Engineer: The target is a TfoX C-terminal domain-containing protein from Microvirga, possibly just one domain of it. Its site spans several helices and the neighboring loops, and our minibinder has three helices.

The target sequence is: MSDAPVETLPGIGPVTQGWLKEAGIRTEGELRTIGGVEAYRRLKFMVPRQVNLNALYALEAALRGCHWLDLPQDVKAALQQQAKTIDEALRRGTAARCAIP

The starting binder is: SPIAKALEALFLSNISSDSEVFIYNAKSVVEYFKKKGASKKELKKLKKAIKKIEKFIKKEWKLQQ

Predicted starting complex, target first:
Amino acid sequence: MSDAPVETLPGIGPVTQGWLKEAGIRTEGELRTIGGVEAYRRLKFMVPRQVNLNALYALEAALRGCHWLDLPQDVKAALQQQAKTIDEALRRGTAARCAIP
Amino acid sequence: SPIAKALEALFLSNISSDSEVFIYNAKSVVEYFKKKGASKKELKKLKKAIKKIEKFIKKEWKLQQ
Repeated sequence: MSDAPVETLPGIGPVTQGWLKEAGIRTEGELRTIGGVEAYRRLKFMVPRQVNLNALYALEAALRGCHWLDLPQDVKAALQQQAKTIDEALRRGTAARCAIP
Repeated sequence: SPIAKALEALFLSNISSDSEVFIYNAKSVVEYFKKKGASKKELKKLKKAIKKIEKFIKKEWKLQQ
């Protein structure tokens, strides 16, 4: 289990590092425990206009220890589908709130 | 080509990104191809294409404000 700060993760830039810390994800071990997809969901909820598919690719690549360009195509396709599902669910939740006067 | 595919991926995955996020990801792509042995000519074309994408993203971000 790694207590290394998220700042040490390759391929994750300073803006995304800040978002991770604000979401309570401060270490590699914490990120590995919840996984890239759940981390993406938290970030998308917090900053929906700025968090996109590349963030999910970067999170998964960091956990795999590779560049996001090296993610296998089937992995990228699965992540893309998961991001679509998350994005839709968050939009549906927001729309339901706005529909109540 | 691998560079063309990477440019497409960079564009599509970052189109709504903050410019600081895009700039970090773009530098990472340039370094990736530099390590893979891309020629100076290929890297120059890559950087030029990245600057065009950056201008587009900044324009799109401004319009969303």

Analyst: Every structure and binding outcome here is a computational prediction, and none comes from an assay. Each mutant is compared with the parent, meaning the best design so far.

Engineer: In the binder's first helix, Ser13 rests against target Asn54 and makes a backbone hydrogen bond to Asn52. Would alanine in its place bind better or worse?

Analyst: Far better, by prediction, and this becomes the parent. The pose shifts, Ala13 meets target Asn54 and Tyr57, and binder Asn14 gains a hydrogen bond to Asn52. A small nonpolar group probably suits this spot better than a hydroxyl.

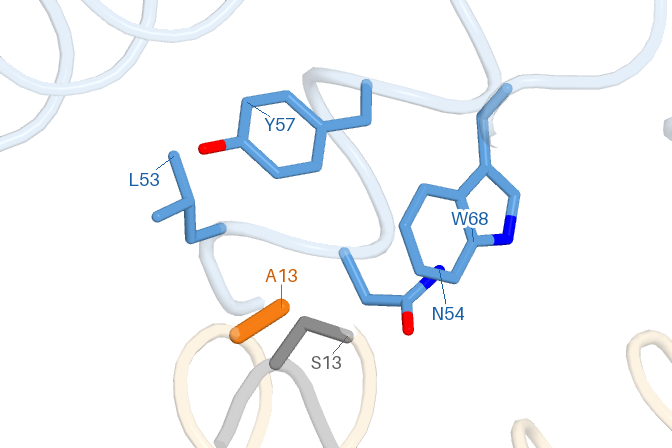
Alanine (orange) in place of binder Ser13 (gray), with target Leu53, Asn54, Tyr57 and Trp68 in blue. Each close-up shows one of several predicted models, with close polar atoms joined by dashes; the description keeps to bonds found in a majority of the models.

Engineer: Binder Ser28, in the second helix, hydrogen-bonds to target His67. Is aspartate there better, worse or the same?

Analyst: Predicted binding is better, so it carries forward. Asp28 hydrogen-bonds to both His67 and Trp68 of the target, and its carboxylate plausibly suits their ring NH groups.

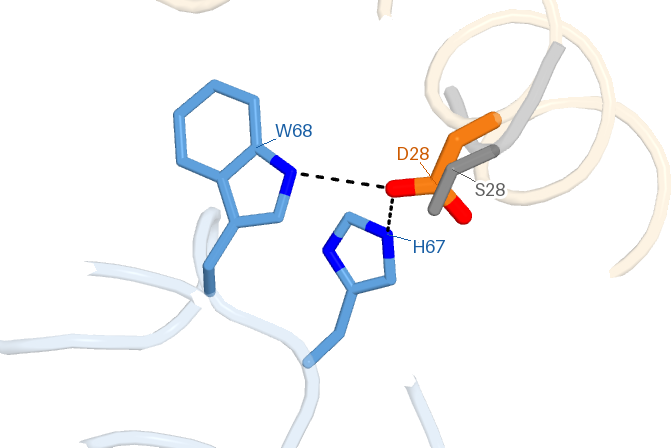
Aspartate in place of binder Ser28, with target His67 and Trp68.

Engineer: Neither Ser19 nor Ala49 of the binder touches the target steadily. Do proline in place of Ser19 and glycine in place of Ala49 together improve or spoil binding?

Analyst: They are predicted to improve it, and both stay. Neither makes steady contact, but binder Ala13 gains a hydrogen bond between its backbone and that of target Asn54. Proline might steady the start of the second helix, though its effect can't be separated from the glycine's in the third.

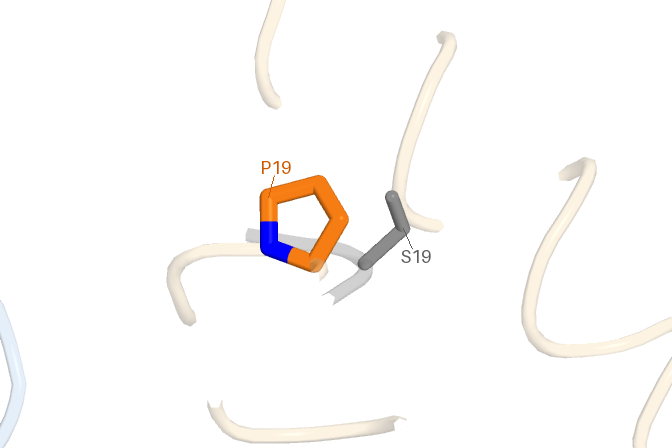
Proline in place of binder Ser19, with no target residue near enough to draw.

Engineer: Binder Asn14 hydrogen-bonds to target Asn52 and Asn54, while binder Tyr24 leans on target Val15. With histidine in place of Asn14 and phenylalanine in place of Tyr24, which binds more tightly, mutant or parent?

Analyst: The parent, by a wide predicted margin. His14 still touches Asn54 but makes neither hydrogen bond, and Phe24 lies along target Gly11 to Pro14. The lost bonds are a likely cause, although neither mutation is isolated.

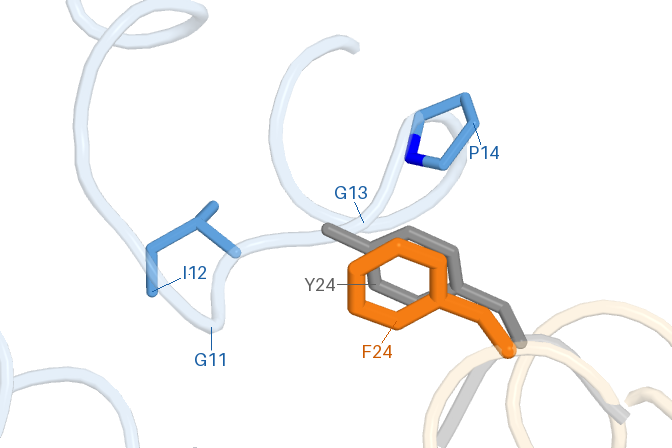
Phenylalanine in place of binder Tyr24, with the old binder laid onto the new pose beside target Gly11, Ile12, Gly13 and Pro14.

Engineer: Binder Leu12 only grazes target Leu53. Does a mutant with proline there bind less or more avidly?

Analyst: Far less avidly, as modelled. Pro12 has no steady target contact. Lacking a backbone NH, it probably distorts the first helix just before binder Ala13 and Asn14.

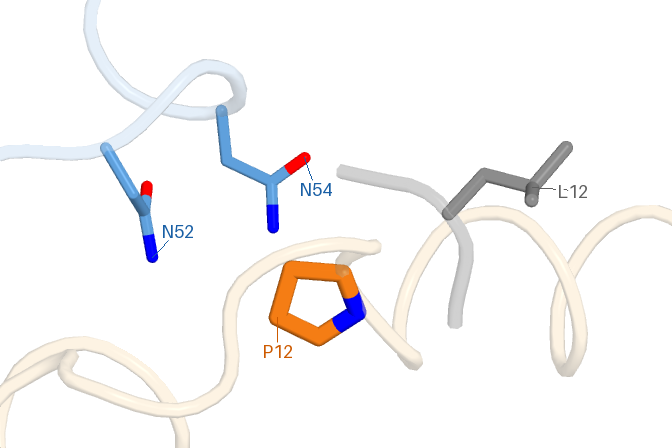
Proline in place of binder Leu12, with target Asn52 and Asn54.

Engineer: Would isoleucine in place of binder Asp28, which hydrogen-bonds to target His67 and Trp68, bind better or worse?

Analyst: Far worse, in the prediction. Ile28 merely brushes both residues, and its inability to hydrogen-bond through its side chain likely explains the drop.

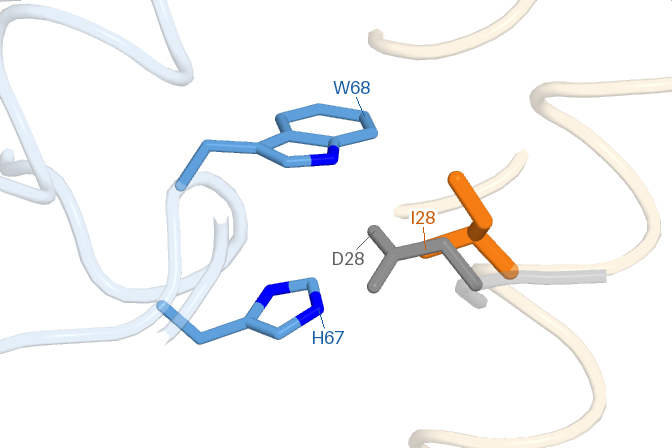
Isoleucine in place of binder Asp28, with target His67 and Trp68.

Engineer: Ser17, in a binder loop, hydrogen-bonds to target Asn52. Is alanine there better, worse or the same?

Analyst: Computed binding is about the same, so the parent stays. Ala17 loses the bond and hardly reaches Asn52. An exposed hydrogen bond often adds little because water can replace it, which may apply here.

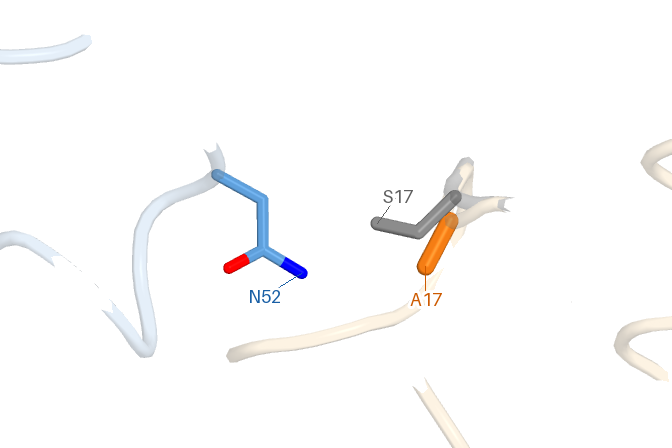
Alanine in place of binder Ser17, with target Asn52.

Engineer: Does putting serine back in place of binder Asp28, the partner of target His67 and Trp68, improve or spoil binding?

Analyst: It is expected to spoil it. Ser28 keeps the hydrogen bond to His67 but not to Trp68, so a neutral hydroxyl seems only a partial substitute for the carboxylate.

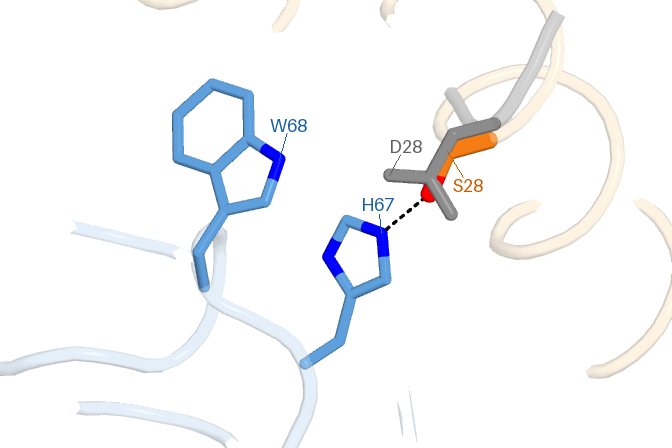
Serine in place of binder Asp28, with target His67 and Trp68.

Engineer: Take threonine in place of binder Tyr24, which reaches target Val15 from the second helix. Which binds more tightly, mutant or parent?

Analyst: Neither; the predictions look equivalent, and tyrosine stays. Thr24 has no lasting target contact, suggesting that the ring contributes little in this parent.

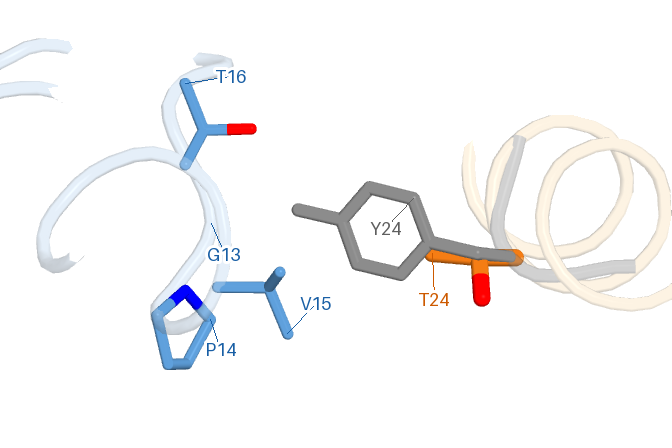
Threonine in place of binder Tyr24, with target Gly13, Pro14, Val15 and Thr16.

Engineer: On the same helix, binder Val29 sits against target Leu69. With tyrosine there, is binding less or more avid?

Analyst: Far less avid, by prediction. Tyr29 touches target Trp68 and Leu69 and hydrogen-bonds to Asn54, while binder Ala6 loses Leu69. The added contacts don't explain the loss, but the large ring may crowd a space that valine fits.

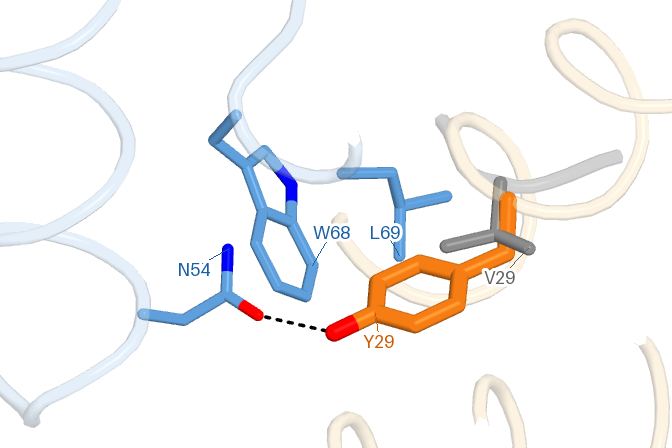
Tyrosine in place of binder Val29, with target Asn54, Trp68 and Leu69.

Engineer: Would valine in place of binder Leu12, with its faint contact to target Leu53, bind better or worse?

Analyst: Neither; it is modelled as about the same, and leucine stays. Val12 skims target Leu53 and Gln80. That tolerance supports the idea that proline's problem here lies in the backbone.

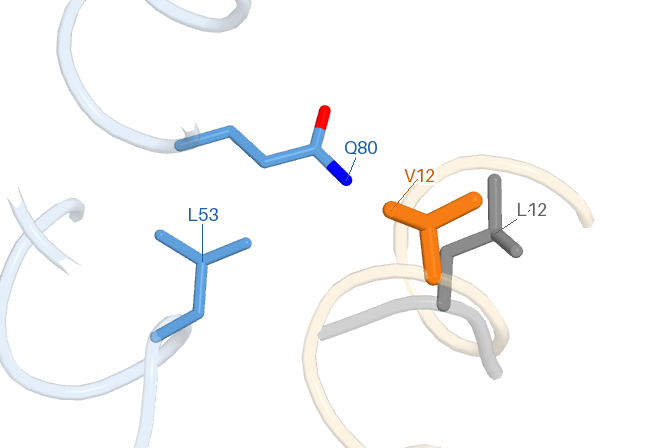
Valine in place of binder Leu12, with target Leu53 and Gln80.

Engineer: Is histidine in place of binder Asp28 better, worse or the same, given the aspartate's bonds to target His67 and Trp68?

Analyst: Predicted binding is far worse. His28 makes neither bond and scarcely meets His67. Polarity alone seems insufficient, perhaps because the ring has an unsuitable size and geometry.

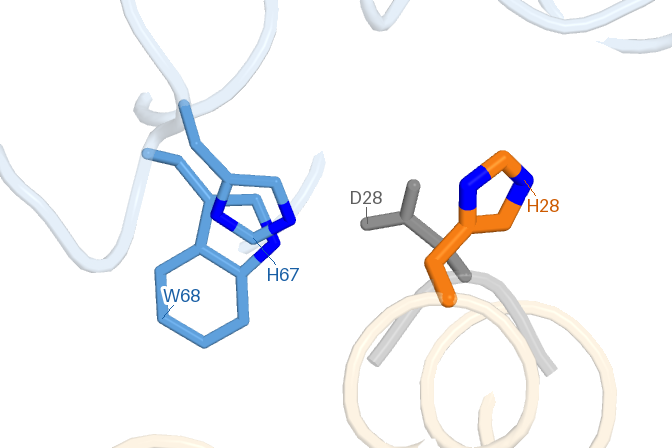
Histidine in place of binder Asp28, with target His67 and Trp68.

Engineer: Does alanine in place of that same hydrogen-bonding Asp28 improve or spoil binding?

Analyst: It spoils predicted binding badly. Ala28 only grazes target His67. Since serine costs less, an oxygen able to bond with His67 probably matters beyond simply being small.

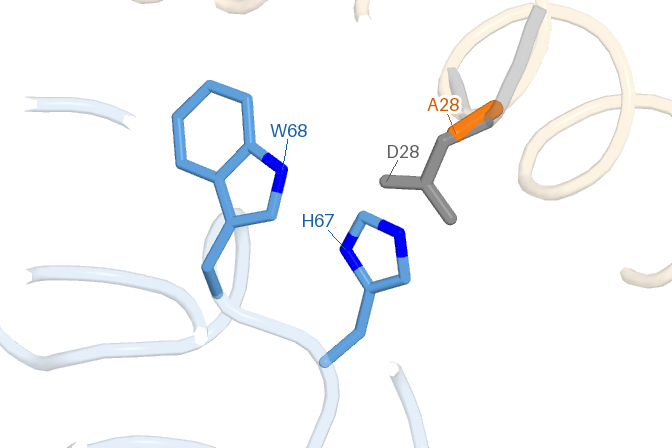
Alanine in place of binder Asp28, with target His67 and Trp68.

Engineer: Binder Ala13 nestles against target Leu53, Asn54 and Tyr57, its backbone bonded to that of Asn54. With glutamate there, which binds more tightly, mutant or parent?

Analyst: The parent, by a large computed margin. The pose shifts, and Glu13 loses Tyr57 while its backbone bond moves to target Asn52. Binder Asn14 also lets go of Asn54. The spot seems too confined for a long, charged side chain.

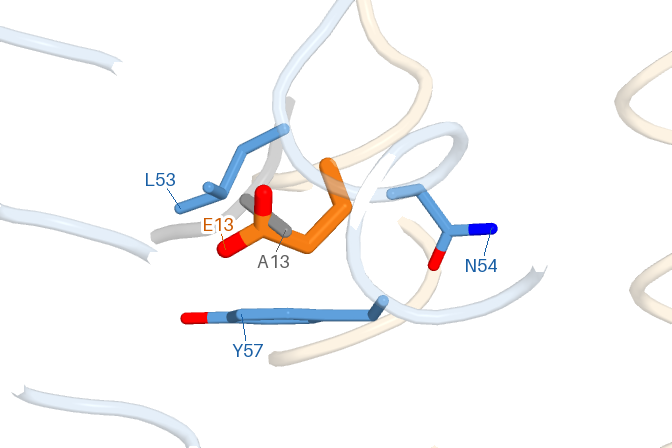
Glutamate in place of binder Ala13, with target Leu53, Asn54 and Tyr57.

Engineer: Leu10, in the binder's first helix, lightly touches target Asn54 and Trp68. Does a mutant with histidine there bind less or more avidly?

Analyst: Far less avidly, the prediction says. His10 makes the same light contacts, so they don't account for it. Leucine may provide nonpolar packing that supports the binder's fold.

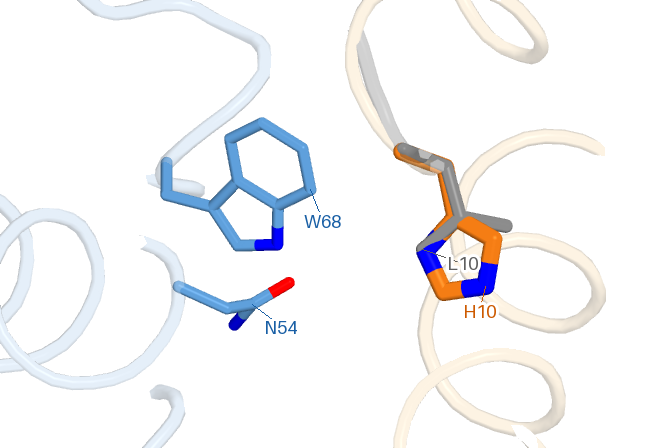
Histidine in place of binder Leu10, with target Asn54 and Trp68.

Engineer: Would leucine in place of binder Asp28, now bonded to target His67 and Trp68, bind better or worse?

Analyst: Far worse, as computed. Leu28 contacts target Gly13 instead, and binder Ala13 loses its backbone bond to Asn54. Leucine branches like aspartate, so shape apparently can't substitute for the oxygens.

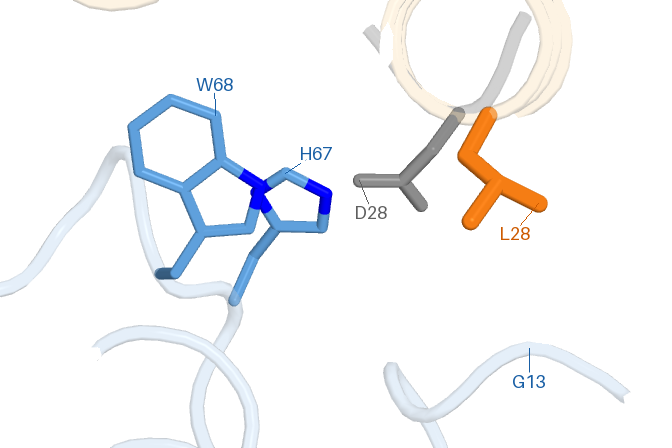
Leucine in place of binder Asp28, with target Gly13, His67 and Trp68.

Engineer: Tyr32, in the binder's second helix, lies against target His67, Leu69 and Asp70 and hydrogen-bonds to Asp70. Does valine there improve or spoil binding?

Analyst: It is predicted to spoil it greatly. Val32 reaches only His67. A new salt bridge from binder Lys36 to Asp70 apparently can't make up for the broad ring and its hydroxyl.

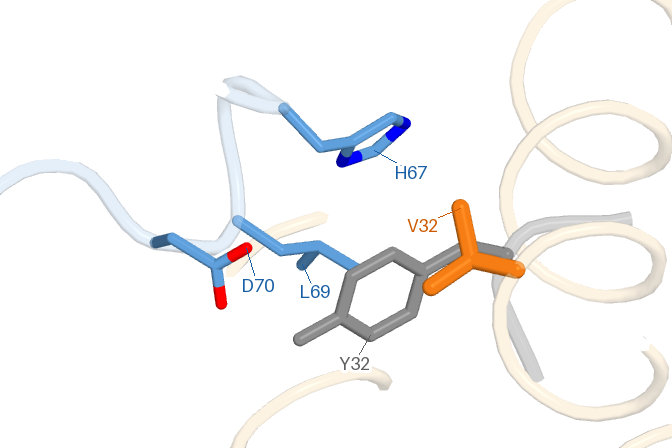
Valine in place of binder Tyr32, with target His67, Leu69 and Asp70.

Engineer: Ala9, in the binder's first helix, touches target Trp68. With glutamine in its place, which binds more tightly, mutant or parent?

Analyst: The mutant, by prediction, and it becomes the parent. Gln9 keeps Trp68, reaches target Leu69 and hydrogen-bonds to Lys76, so its length and amide tip likely both help. Elsewhere, binder Tyr24 gains bonds to the backbone of target Gly13 and Thr16, while binder Asp28 loses its bond to Trp68.

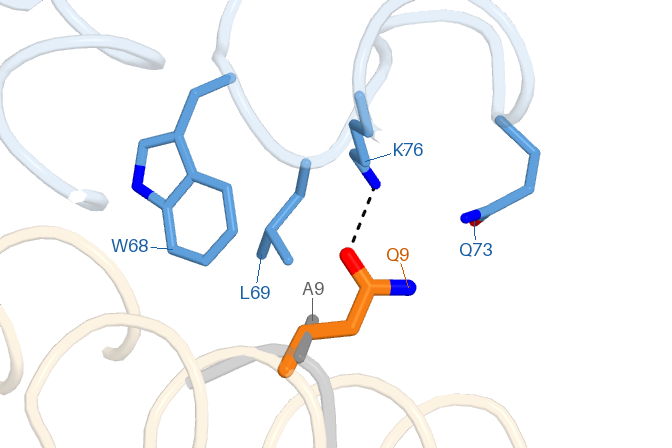
Glutamine in place of binder Ala9, with target Trp68, Leu69, Gln73 and Lys76.

Engineer: Which design is best overall?

Analyst: That one, carrying Gln9, Ala13, Pro19, Asp28 and Gly49. It is predicted to bind far better than the start, with a confidently modelled interface.

Its sequence is: SPIAKALEQLFLANISSDPEVFIYNAKDVVEYFKKKGASKKELKKLKKGIKKIEKFIKKEWKLQQ

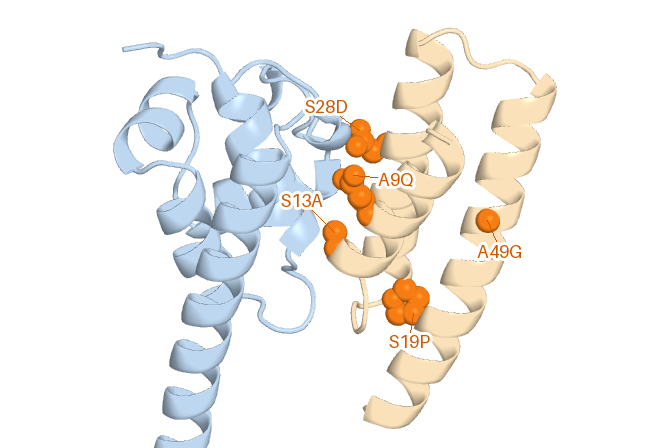
The whole final complex, with the target pale blue, the binder pale orange and side chains that differ from the start as orange spheres.

Engineer: What does this target want from a binder?

Analyst: The predictions favor a close fit at two patches. Against target Asn52 to Tyr57, they favor a small, nonpolar alanine at binder position 13, probably with hydrogen-bonding Asn14 beside it. Against target His67 to Asp70, they favor the binder's Asp28 carboxylate, compact Val29 and aromatic Tyr32, with Gln9 extending to target Lys76.

They also favor keeping binder Leu10, and Pro19 with Gly49 as a pair, while positions 12, 17 and 24 tolerate valine, alanine and threonine respectively. They argue against proline at 12, histidine at 10, serine or glutamate at 13, a bulky ring at 29, a short side chain at 32, and anything at 28 that gives up the hydrogen bond to target His67.